# Trials at the interface between a nanobody and Immunity protein 10

The target is Immunity protein 10 of a polymorphic toxin system, from *Nesterenkonia*.

Target sequence: MEALFSRHYVEWGDYEEVDDEVSRFFVVMGNFDCHGLQYRVEETQDEVAVAVITGTREGVNECTEEAVLGAIDVELENPVGVRDVVDLSQRL

Starting binder, a nanobody numbered sequentially from its first residue: QVQLVESGGGLAKPGGSLRLSCVATGTISSFNDMGWYRQAPGKDRELVAEILYDGNANYADSVKGRFTISRDDAKNAVYLQMSDLKSEDTAVYYCNIWRDGSADSNQPGRTYWGQGTRVTVSS

In silico complex, binder last:
Amino acid sequence: MEALFSRHYVEWGDYEEVDDEVSRFFVVMGNFDCHGLQYRVEETQDEVAVAVITGTREGVNECTEEAVLGAIDVELENPVGVRDVVDLSQRL
Amino acid sequence: QVQLVESGGGLAKPGGSLRLSCVATGTISSFNDMGWYRQAPGKDRELVAEILYDGNANYADSVKGRFTISRDDAKNAVYLQMSDLKSEDTAVYYCNIWRDGSADSNQPGRTYWGQGTRVTVSS
Repeated sequence: MEALFSRHYVEWGDYEEVDDEVSRFFVVMGNFDCHGLQYRVEETQDEVAVAVITGTREGVNECTEEAVLGAIDVELENPVGVRDVVDLSQRL
Repeated sequence: QVQLVESGGGLAKPGGSLRLSCVATGTISSFNDMGWYRQAPGKDRELVAEILYDGNANYADSVKGRFTISRDDAKNAVYLQMSDLKSEDTAVYYCNIWRDGSADSNQPGRTYWGQGTRVTVSS
């Protein structure tokens, strides 16, 4: 896993279930050469809570100011099922 | 498998001090964020302090200037130095580790919680 710097939460706008174990979360982020994505996840019987984190990659010496649509695949211990999918960053 | 063991809770008088410790056992990646949350009876769990894997720390407004979080990565430990304790600080304090997931790896994200240590502040 690569370290990210100046990390902060970014609100995700939507998600899709890729399969029983993976859900993909979409965010607006900076360009991929300069910025990366990380996530926090907490699963309970009633909820799948996901926070998406963005930050600056190590060793990158120049970043353009642009916004792109990014996605991060979140590996879950259990299928989403009937659980609510919520933004964990609203609780931190 | 990660297990978190908190210690250092107990009784304190207003204005007093306590130092909470949390030691993690098991396999932990080098990219984890550590923190302390607390829950008073009848209230929701709230963040008290966190210290990120880059060393930056964040504090709840209610504890700024009174509490200090620190970490010792060689011991897989996180500490909360609590000073100028108030009755409002009475709660069960939980140690927490976030192992963040990443777009650049297949390592899944995980969260770990301790069992809690009780802090009571009363005259």

The structures and the changes in binding described here are all computed by a structure prediction model; none has been measured in the lab.

## From the arginines R7 and R40 to E77

The first trial takes the starting binder as its parent sequence, the best design so far. Consider D100N, in CDR3. The binder's D100 forms salt bridges with the target's R7 and R40. Relative to the parent sequence, the predicted affinity of the binder for the target is raised. N100 keeps a hydrogen bond to the target's R40 but gives up both salt bridges. The binder's D33 and E50 still offer negative charge to R40, which may be why a neutral side chain suffices at position 100. D100N is carried forward.

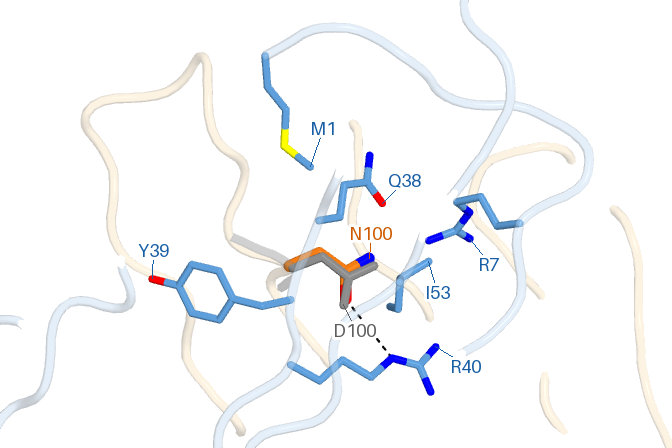
D100N, with the old side chain in gray, the new one in orange and the target's M1, R7, Q38, Y39, R40 and I53 in blue. The close-ups each come from a single predicted structure, whose polar contacts are dashed; the text counts only contacts that most of the models share.

The second trial is A57T, in CDR2. The binder's A57 has no steady contact with the target. Relative to the parent sequence, the swap is predicted to make an equivalent binder of the target. T57 makes no steady contact either, so a small change in size and polarity here has little to act on. The parent sequence stays as it was.

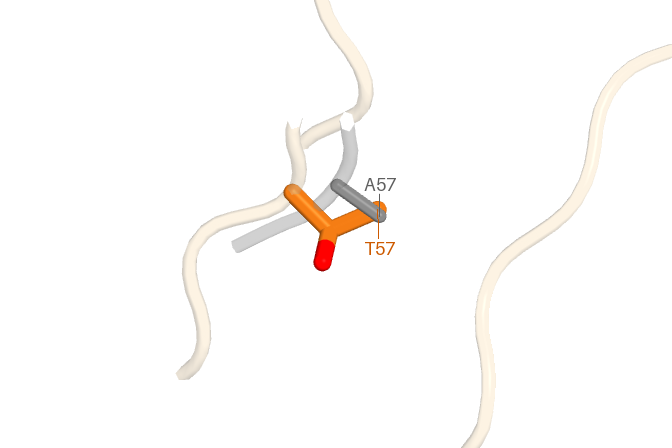
A57T, where no target residue is close enough to be drawn.

The third trial, R110Y, is near the end of CDR3. The binder's R110 packs against the target's E77 and forms a salt bridge with it. The swap appears, in the prediction, to have no effect on binding to the target. Y110 has no steady contact of its own, and contacts by the binder's D33, W98 and S105 are also lost. N100, however, now packs against the target's Q38 and R40 and hydrogen-bonds to Q38. These gains may offset the losses. The parent sequence keeps R110.

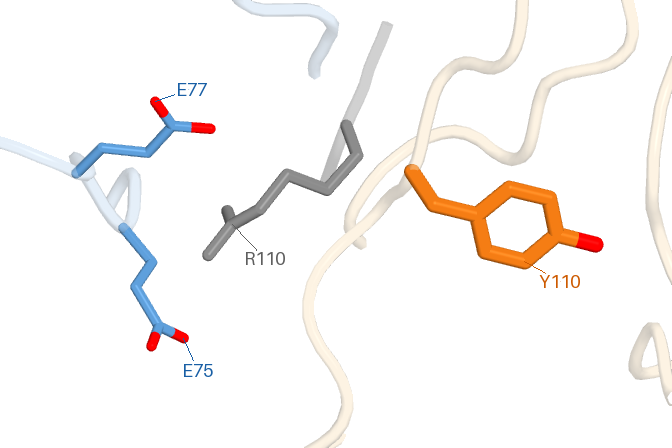
R110Y, with the target's E75 and E77.

## The target's first residues and the strand beside them

Consider F31W, in CDR1, made together with D104S, in CDR3. The binder's F31 packs against the target's M1 and A3. D104 packs against M1 and E2 and hydrogen-bonds to the backbone of E2, although its negative charge also lies close to that of E2. Relative to the parent sequence, the predicted affinity for the target is lowered. W31 still packs against M1 and A3, while S104 makes only slight contact with E2. The backbone hydrogen bonding between the binder's A103 and the target's L37 is lost too. The lost polar contacts may contribute, but the pair leaves the blame undivided. Neither swap is kept.

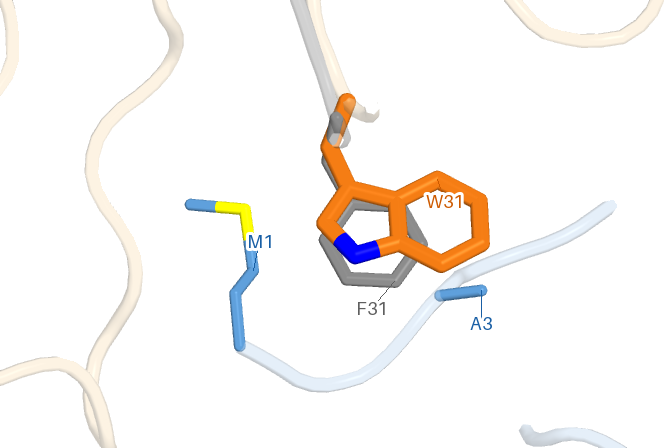
F31W, with the target's M1 and A3.

The next trial joins D104I and T111I, both in CDR3. D104 has the contacts with the target's M1 and E2 just described, and the side chain of T111 hydrogen-bonds to the backbone of the target's V41. Relative to the parent sequence, the two swaps are predicted to make a poorer binder of the target. I104 packs against E2, and I111 only grazes V41 and E42. An isoleucine side chain cannot form hydrogen bonds, so both polar contacts go, which may explain part of the drop. The parent sequence is unchanged.

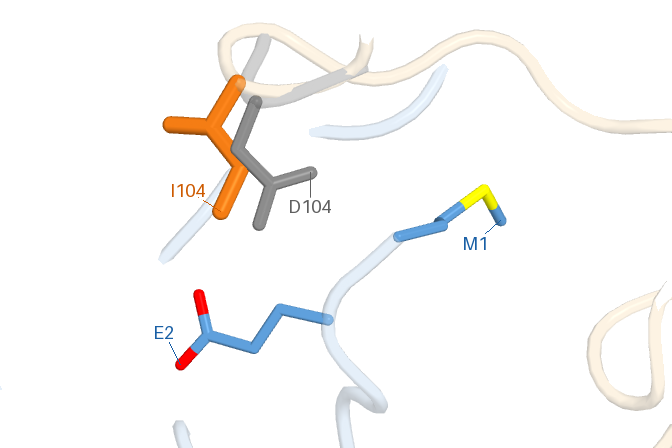
D104I, with the target's M1 and E2.

The sixth trial combines N100D and G109A, in CDR3. The binder's N100 hydrogen-bonds to the target's R40, and the backbone of G109 hydrogen-bonds to Y39. Together the swaps appear, in the prediction, to impair binding to the target. D100 regains salt bridges with R7 and R40, whereas A109 packs against Y39 without the former hydrogen bond. The drop agrees with the first trial, where losing the charge at position 100 helped, but G109A may share in it. N100 and G109 both stay.

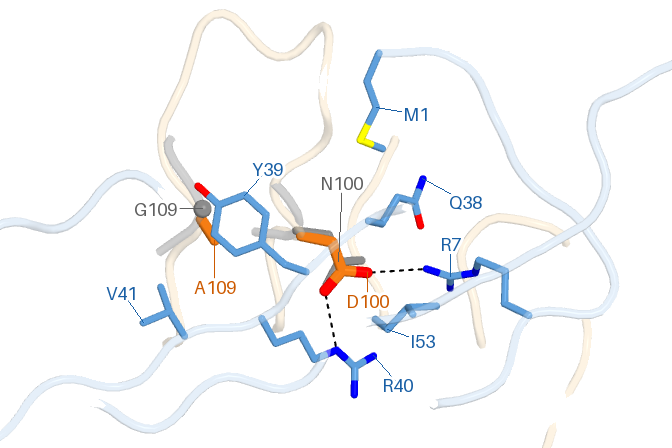
N100D and G109A, with the target's M1, R7, Q38, Y39, R40, V41 and I53.

## CDR3 along the strand at Y39

Consider G101W. The binder's G101, in CDR3, is joined to the target's Y39 by backbone-to-backbone hydrogen bonding. Relative to the parent sequence, the predicted affinity for the target is greatly lowered. The model finds no reliable placement for W101. A likely reason is size: a large aromatic side chain replaces a residue that has none, right beside the target's strand. G101 is retained.

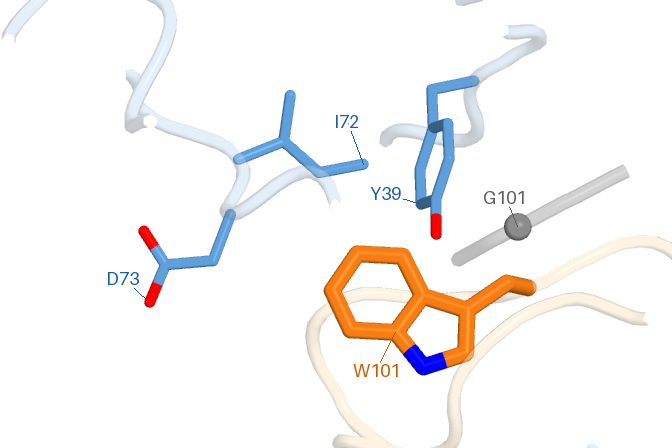
G101W, with the target's Y39, I72 and D73.

The eighth trial pairs F31M, in CDR1, with T111S, in CDR3. The binder's F31 packs against the target's M1 and A3, and T111 hydrogen-bonds to the backbone of V41. Relative to the parent sequence, the pair is predicted to make a better binder of the target. M31 packs against the same two residues. S111 turns to the target's E42, packing against it and hydrogen-bonding to it, and N100 gains a hydrogen bond to Q38. Both new side chains keep the character of the old ones, one nonpolar and one a small hydroxyl, but their shares in the gain are not separated. Both swaps are carried forward.

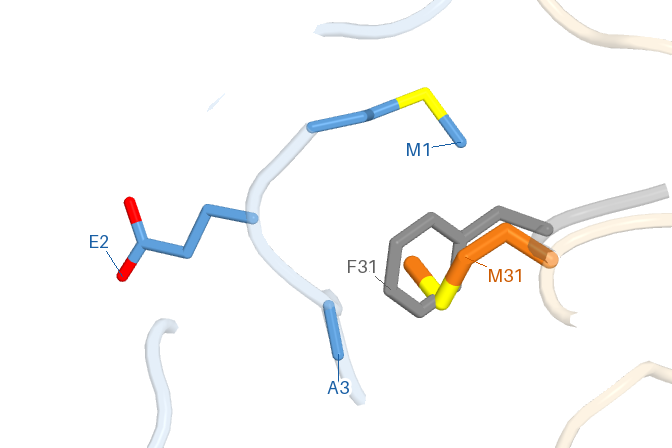
F31M, with the target's M1, E2 and A3.

The ninth trial joins Y53I, in CDR2, and S102F, in CDR3. The binder's Y53 packs against the target's A3 and R7, hydrogen-bonds to the backbone of L4 and also hydrogen-bonds to Q38. S102 packs against M1. The two swaps appear, in the prediction, to impair binding to the target severely. Neither I53 nor F102 is placed with any confidence. Isoleucine cannot replace the hydrogen bonds of Y53, which probably matters, although the bulk of F102 may do harm as well. The parent sequence keeps Y53 and S102.

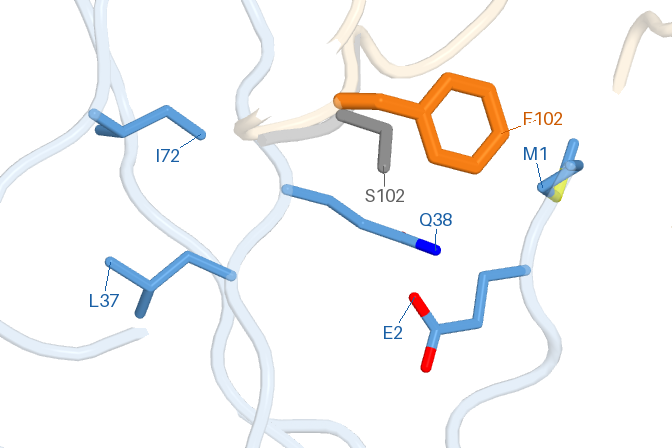
S102F, with the target's M1, E2, L37, Q38 and I72.

Consider G101Y, a second aromatic swap at the glycine whose backbone pairs with the target's Y39. Relative to the parent sequence, the predicted affinity for the target is again greatly lowered. As with W101, the model cannot settle the position of Y101. The shared feature is bulk, and the hydroxyl group of tyrosine brings no visible rescue. G101 remains.

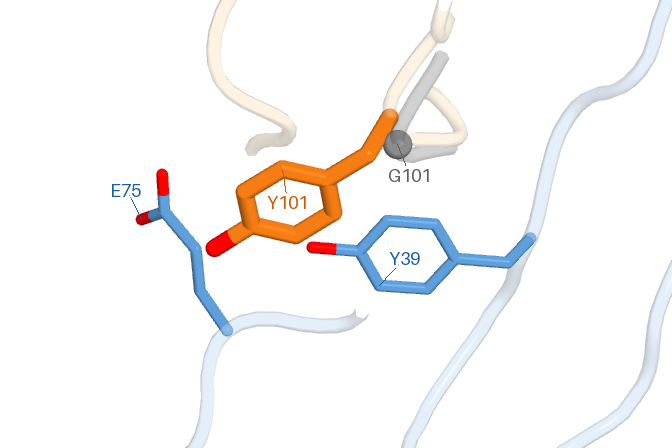
G101Y, with the target's Y39 and E75.

The next trial combines N100F with G101I. The binder's N100 hydrogen-bonds to the target's Q38 and R40, and G101 holds its backbone hydrogen bonding with Y39. Relative to the parent sequence, the two swaps are predicted to make a far poorer binder of the target. Both new residues lack a dependable position. The added bulk at position 101 is a plausible cause, given the two aromatic swaps there, but this trial does not judge N100F on its own. Neither swap is kept.

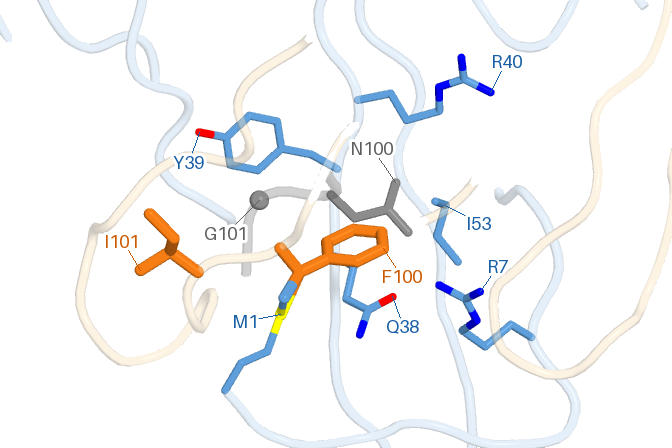
N100F and G101I, with the target's M1, R7, Q38, Y39, R40 and I53.

## Around I72, and the flanks of the loop

The twelfth trial is A103G, in CDR3. The binder's A103 shares backbone-to-backbone hydrogen bonding with the target's L37 and packs against I72. The swap appears, in the prediction, to have no effect on binding to the target. G103 touches Y39, I72 and D73 only lightly, and D104 loses its hydrogen bond to the backbone of E2. The interface seems to tolerate these losses, perhaps partly because D104 also moves away from the like charge of E2. The parent sequence keeps A103.

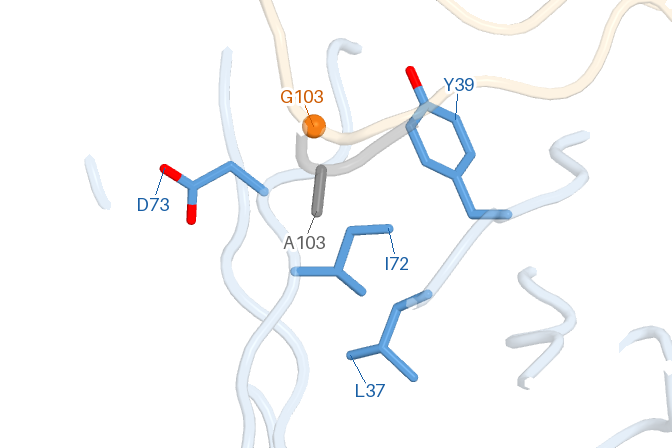
A103G, with the target's L37, Y39, I72 and D73.

Consider R99K, at the start of CDR3. The binder's R99 has no steady contact with the target. Relative to the parent sequence, the predicted affinity for the target is raised. K99 keeps the positive charge and makes no steady contact either, so the contacts do not explain the gain. R99K is carried forward.

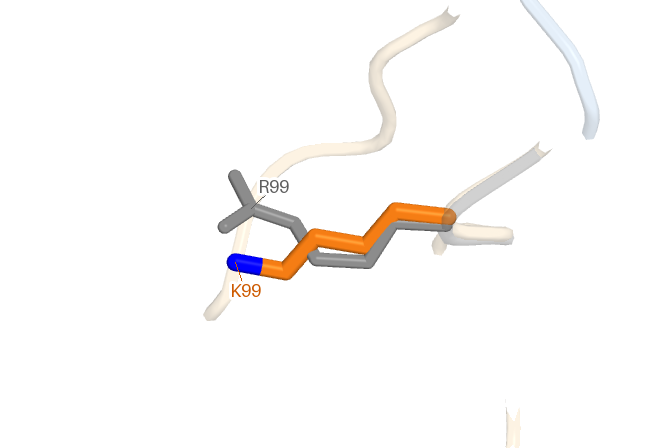
R99K, where no target residue is close enough to be drawn.

The next trial joins G101S and S111D. The binder's G101 pairs through its backbone with the target's Y39, and S111 packs against E42 and hydrogen-bonds to it. Relative to the parent sequence, the two swaps are predicted to make a far poorer binder of the target. S101 keeps the backbone hydrogen bonding and packs against Y39, but the whole binder shifts. D111 forms a salt bridge with R40, while D33 and E50 lose theirs and E50 turns to the target's Y9. The new acid may compete with the older ones for R40, though G101S could also contribute. Both swaps are dropped.

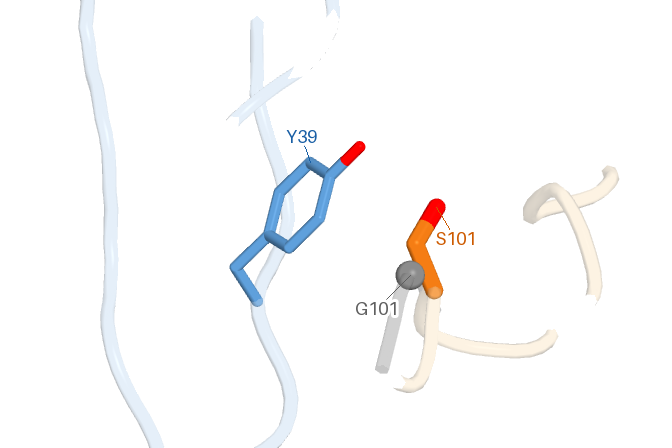
G101S, with the target's Y39.

The fifteenth trial combines Y53G, in CDR2, with P108Y, in CDR3. The binder's Y53 packs against the target's A3 and R7 and hydrogen-bonds to Q38 and to the backbone of L4. P108 packs against E75. Together the swaps appear, in the prediction, to impair binding to the target severely. The model is unsure where either G53 or Y108 belongs. Glycine has no side chain with which to replace the contacts of Y53, a likely part of the loss, but P108Y is not tested apart. The parent sequence keeps Y53 and P108.

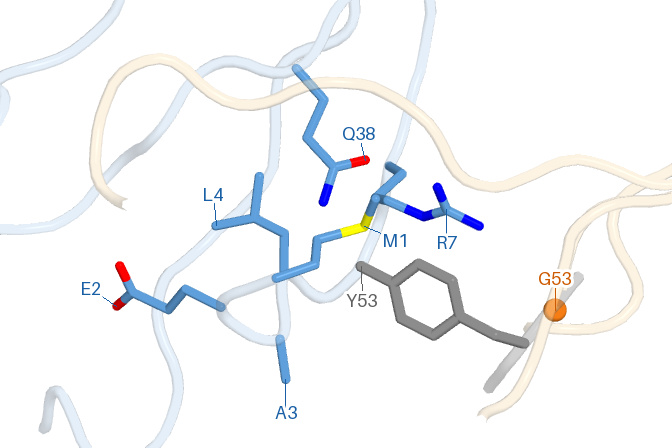
Y53G, with the target's M1, E2, A3, L4, R7 and Q38.

## Between M1, Q38 and E77

Consider D54S, in CDR2, made together with S105D, in CDR3. The binder's D54 has no steady contact with the target, and S105 makes only slight contact with M1. Relative to the parent sequence, the predicted affinity for the target is lowered. S54 remains without contact, while D105 packs against M1 and hydrogen-bonds to its backbone. N100 loses its hydrogen bond to Q38. Position 105 gains contacts while the prediction worsens, so the contacts give no clear reason. Neither swap is kept.

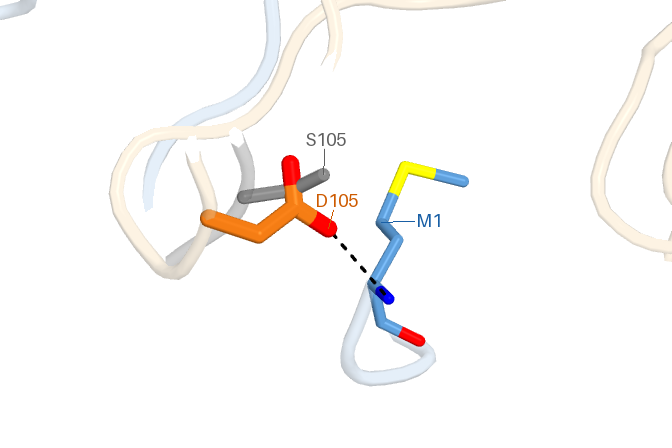
S105D, with the target's M1.

The next trial joins N100I and A103G, both in CDR3. The binder's N100 hydrogen-bonds to the target's Q38 and R40, and A103 pairs through its backbone with L37 and packs against I72. Relative to the parent sequence, the two swaps are predicted to make a better binder of the target. I100 packs against M1 and Q38, Y53 now also packs against Q38, and Q107 packs against M1. G103 makes only light contact. A103G alone changed little in an earlier parent, so the nonpolar packing of I100 against M1 may account for much of the gain. Both swaps are carried forward.

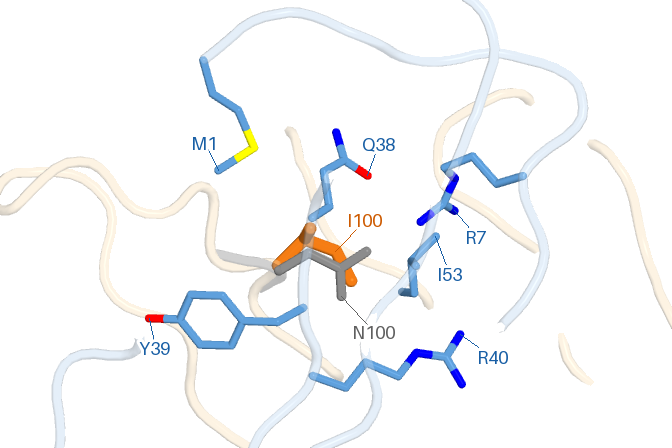
N100I, with the target's M1, R7, Q38, Y39, R40 and I53.

The eighteenth trial pairs S105N with R110Y, in CDR3. The binder's S105 only brushes the target's E75, and R110 packs against E77 and forms a salt bridge with it. The two swaps appear, in the prediction, to impair binding to the target severely. N105 makes slight contact with M1, Y110 packs against E77 without a salt bridge, and Q107 loses its packing against M1. Tyrosine cannot supply the lost positive charge, yet R110Y alone was neutral in an earlier parent. S105N or the changed surroundings may therefore matter too. The parent sequence keeps S105 and R110.

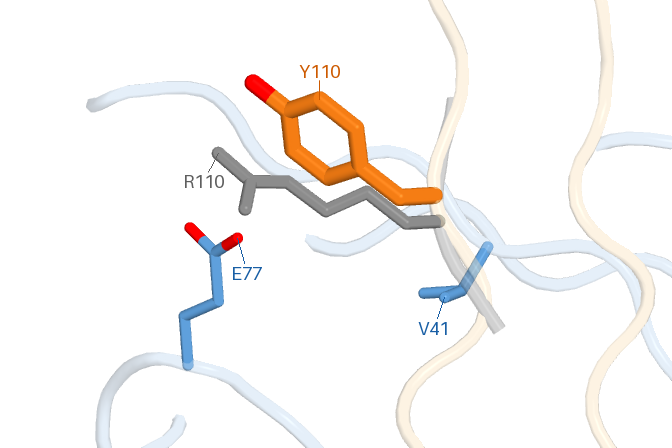
R110Y, with the target's V41 and E77.

## The final complex

The best design overall is the one carrying F31M, R99K, D100I, A103G and T111S relative to the starting binder. It is predicted to bind far better than the start.

Final binder: QVQLVESGGGLAKPGGSLRLSCVATGTISSMNDMGWYRQAPGKDRELVAEILYDGNANYADSVKGRFTISRDDAKNAVYLQMSDLKSEDTAVYYCNIWKIGSGDSNQPGRSYWGQGTRVTVSS

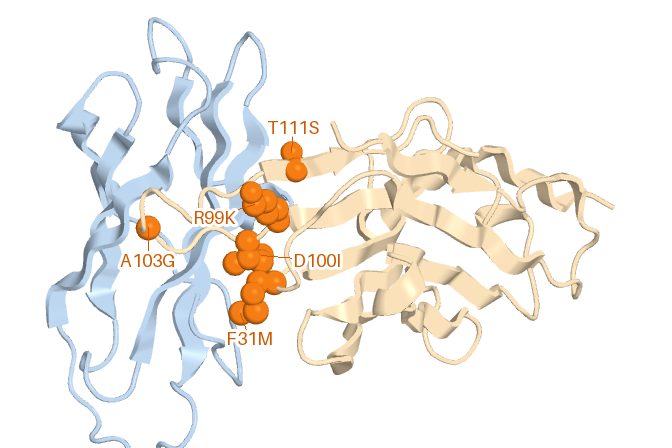
The whole final complex, with the target in pale blue, the binder in pale orange and the side chains that differ from the start as orange spheres.

## What this target wants from a binder

The predictions favor a binder that meets the target's R40 with a few well-placed acids. D33 and E50 fill that role in the final model, though neither was varied. Further acid at position 100 or 111 is not favored, with the caution that N100D and S111D were each tried beside another swap.

Near the target's first residues, a nonpolar side chain suits position 31, where phenylalanine, tryptophan and methionine all pack against M1 and A3. At position 100, asparagine is favored over aspartate, and isoleucine, tried with A103G, appears better still. Y53 combines packing with hydrogen bonds, and both trials that replaced it fared far worse, each with a partner swap.

Position 101 calls for glycine. Tryptophan and tyrosine each fail there alone in the predictions, and isoleucine and serine fail in pairs. Position 103 accepts alanine or glycine. At position 111, a small hydroxyl side chain is the safer choice, whereas isoleucine and aspartate appear only in weakened pairs.

R110 offers the target's E77 a matching charge, but its importance seems to depend on the surrounding sequence. The benefit of R99K shows that a swap can matter in the predictions without touching the target, for reasons the contacts do not reveal.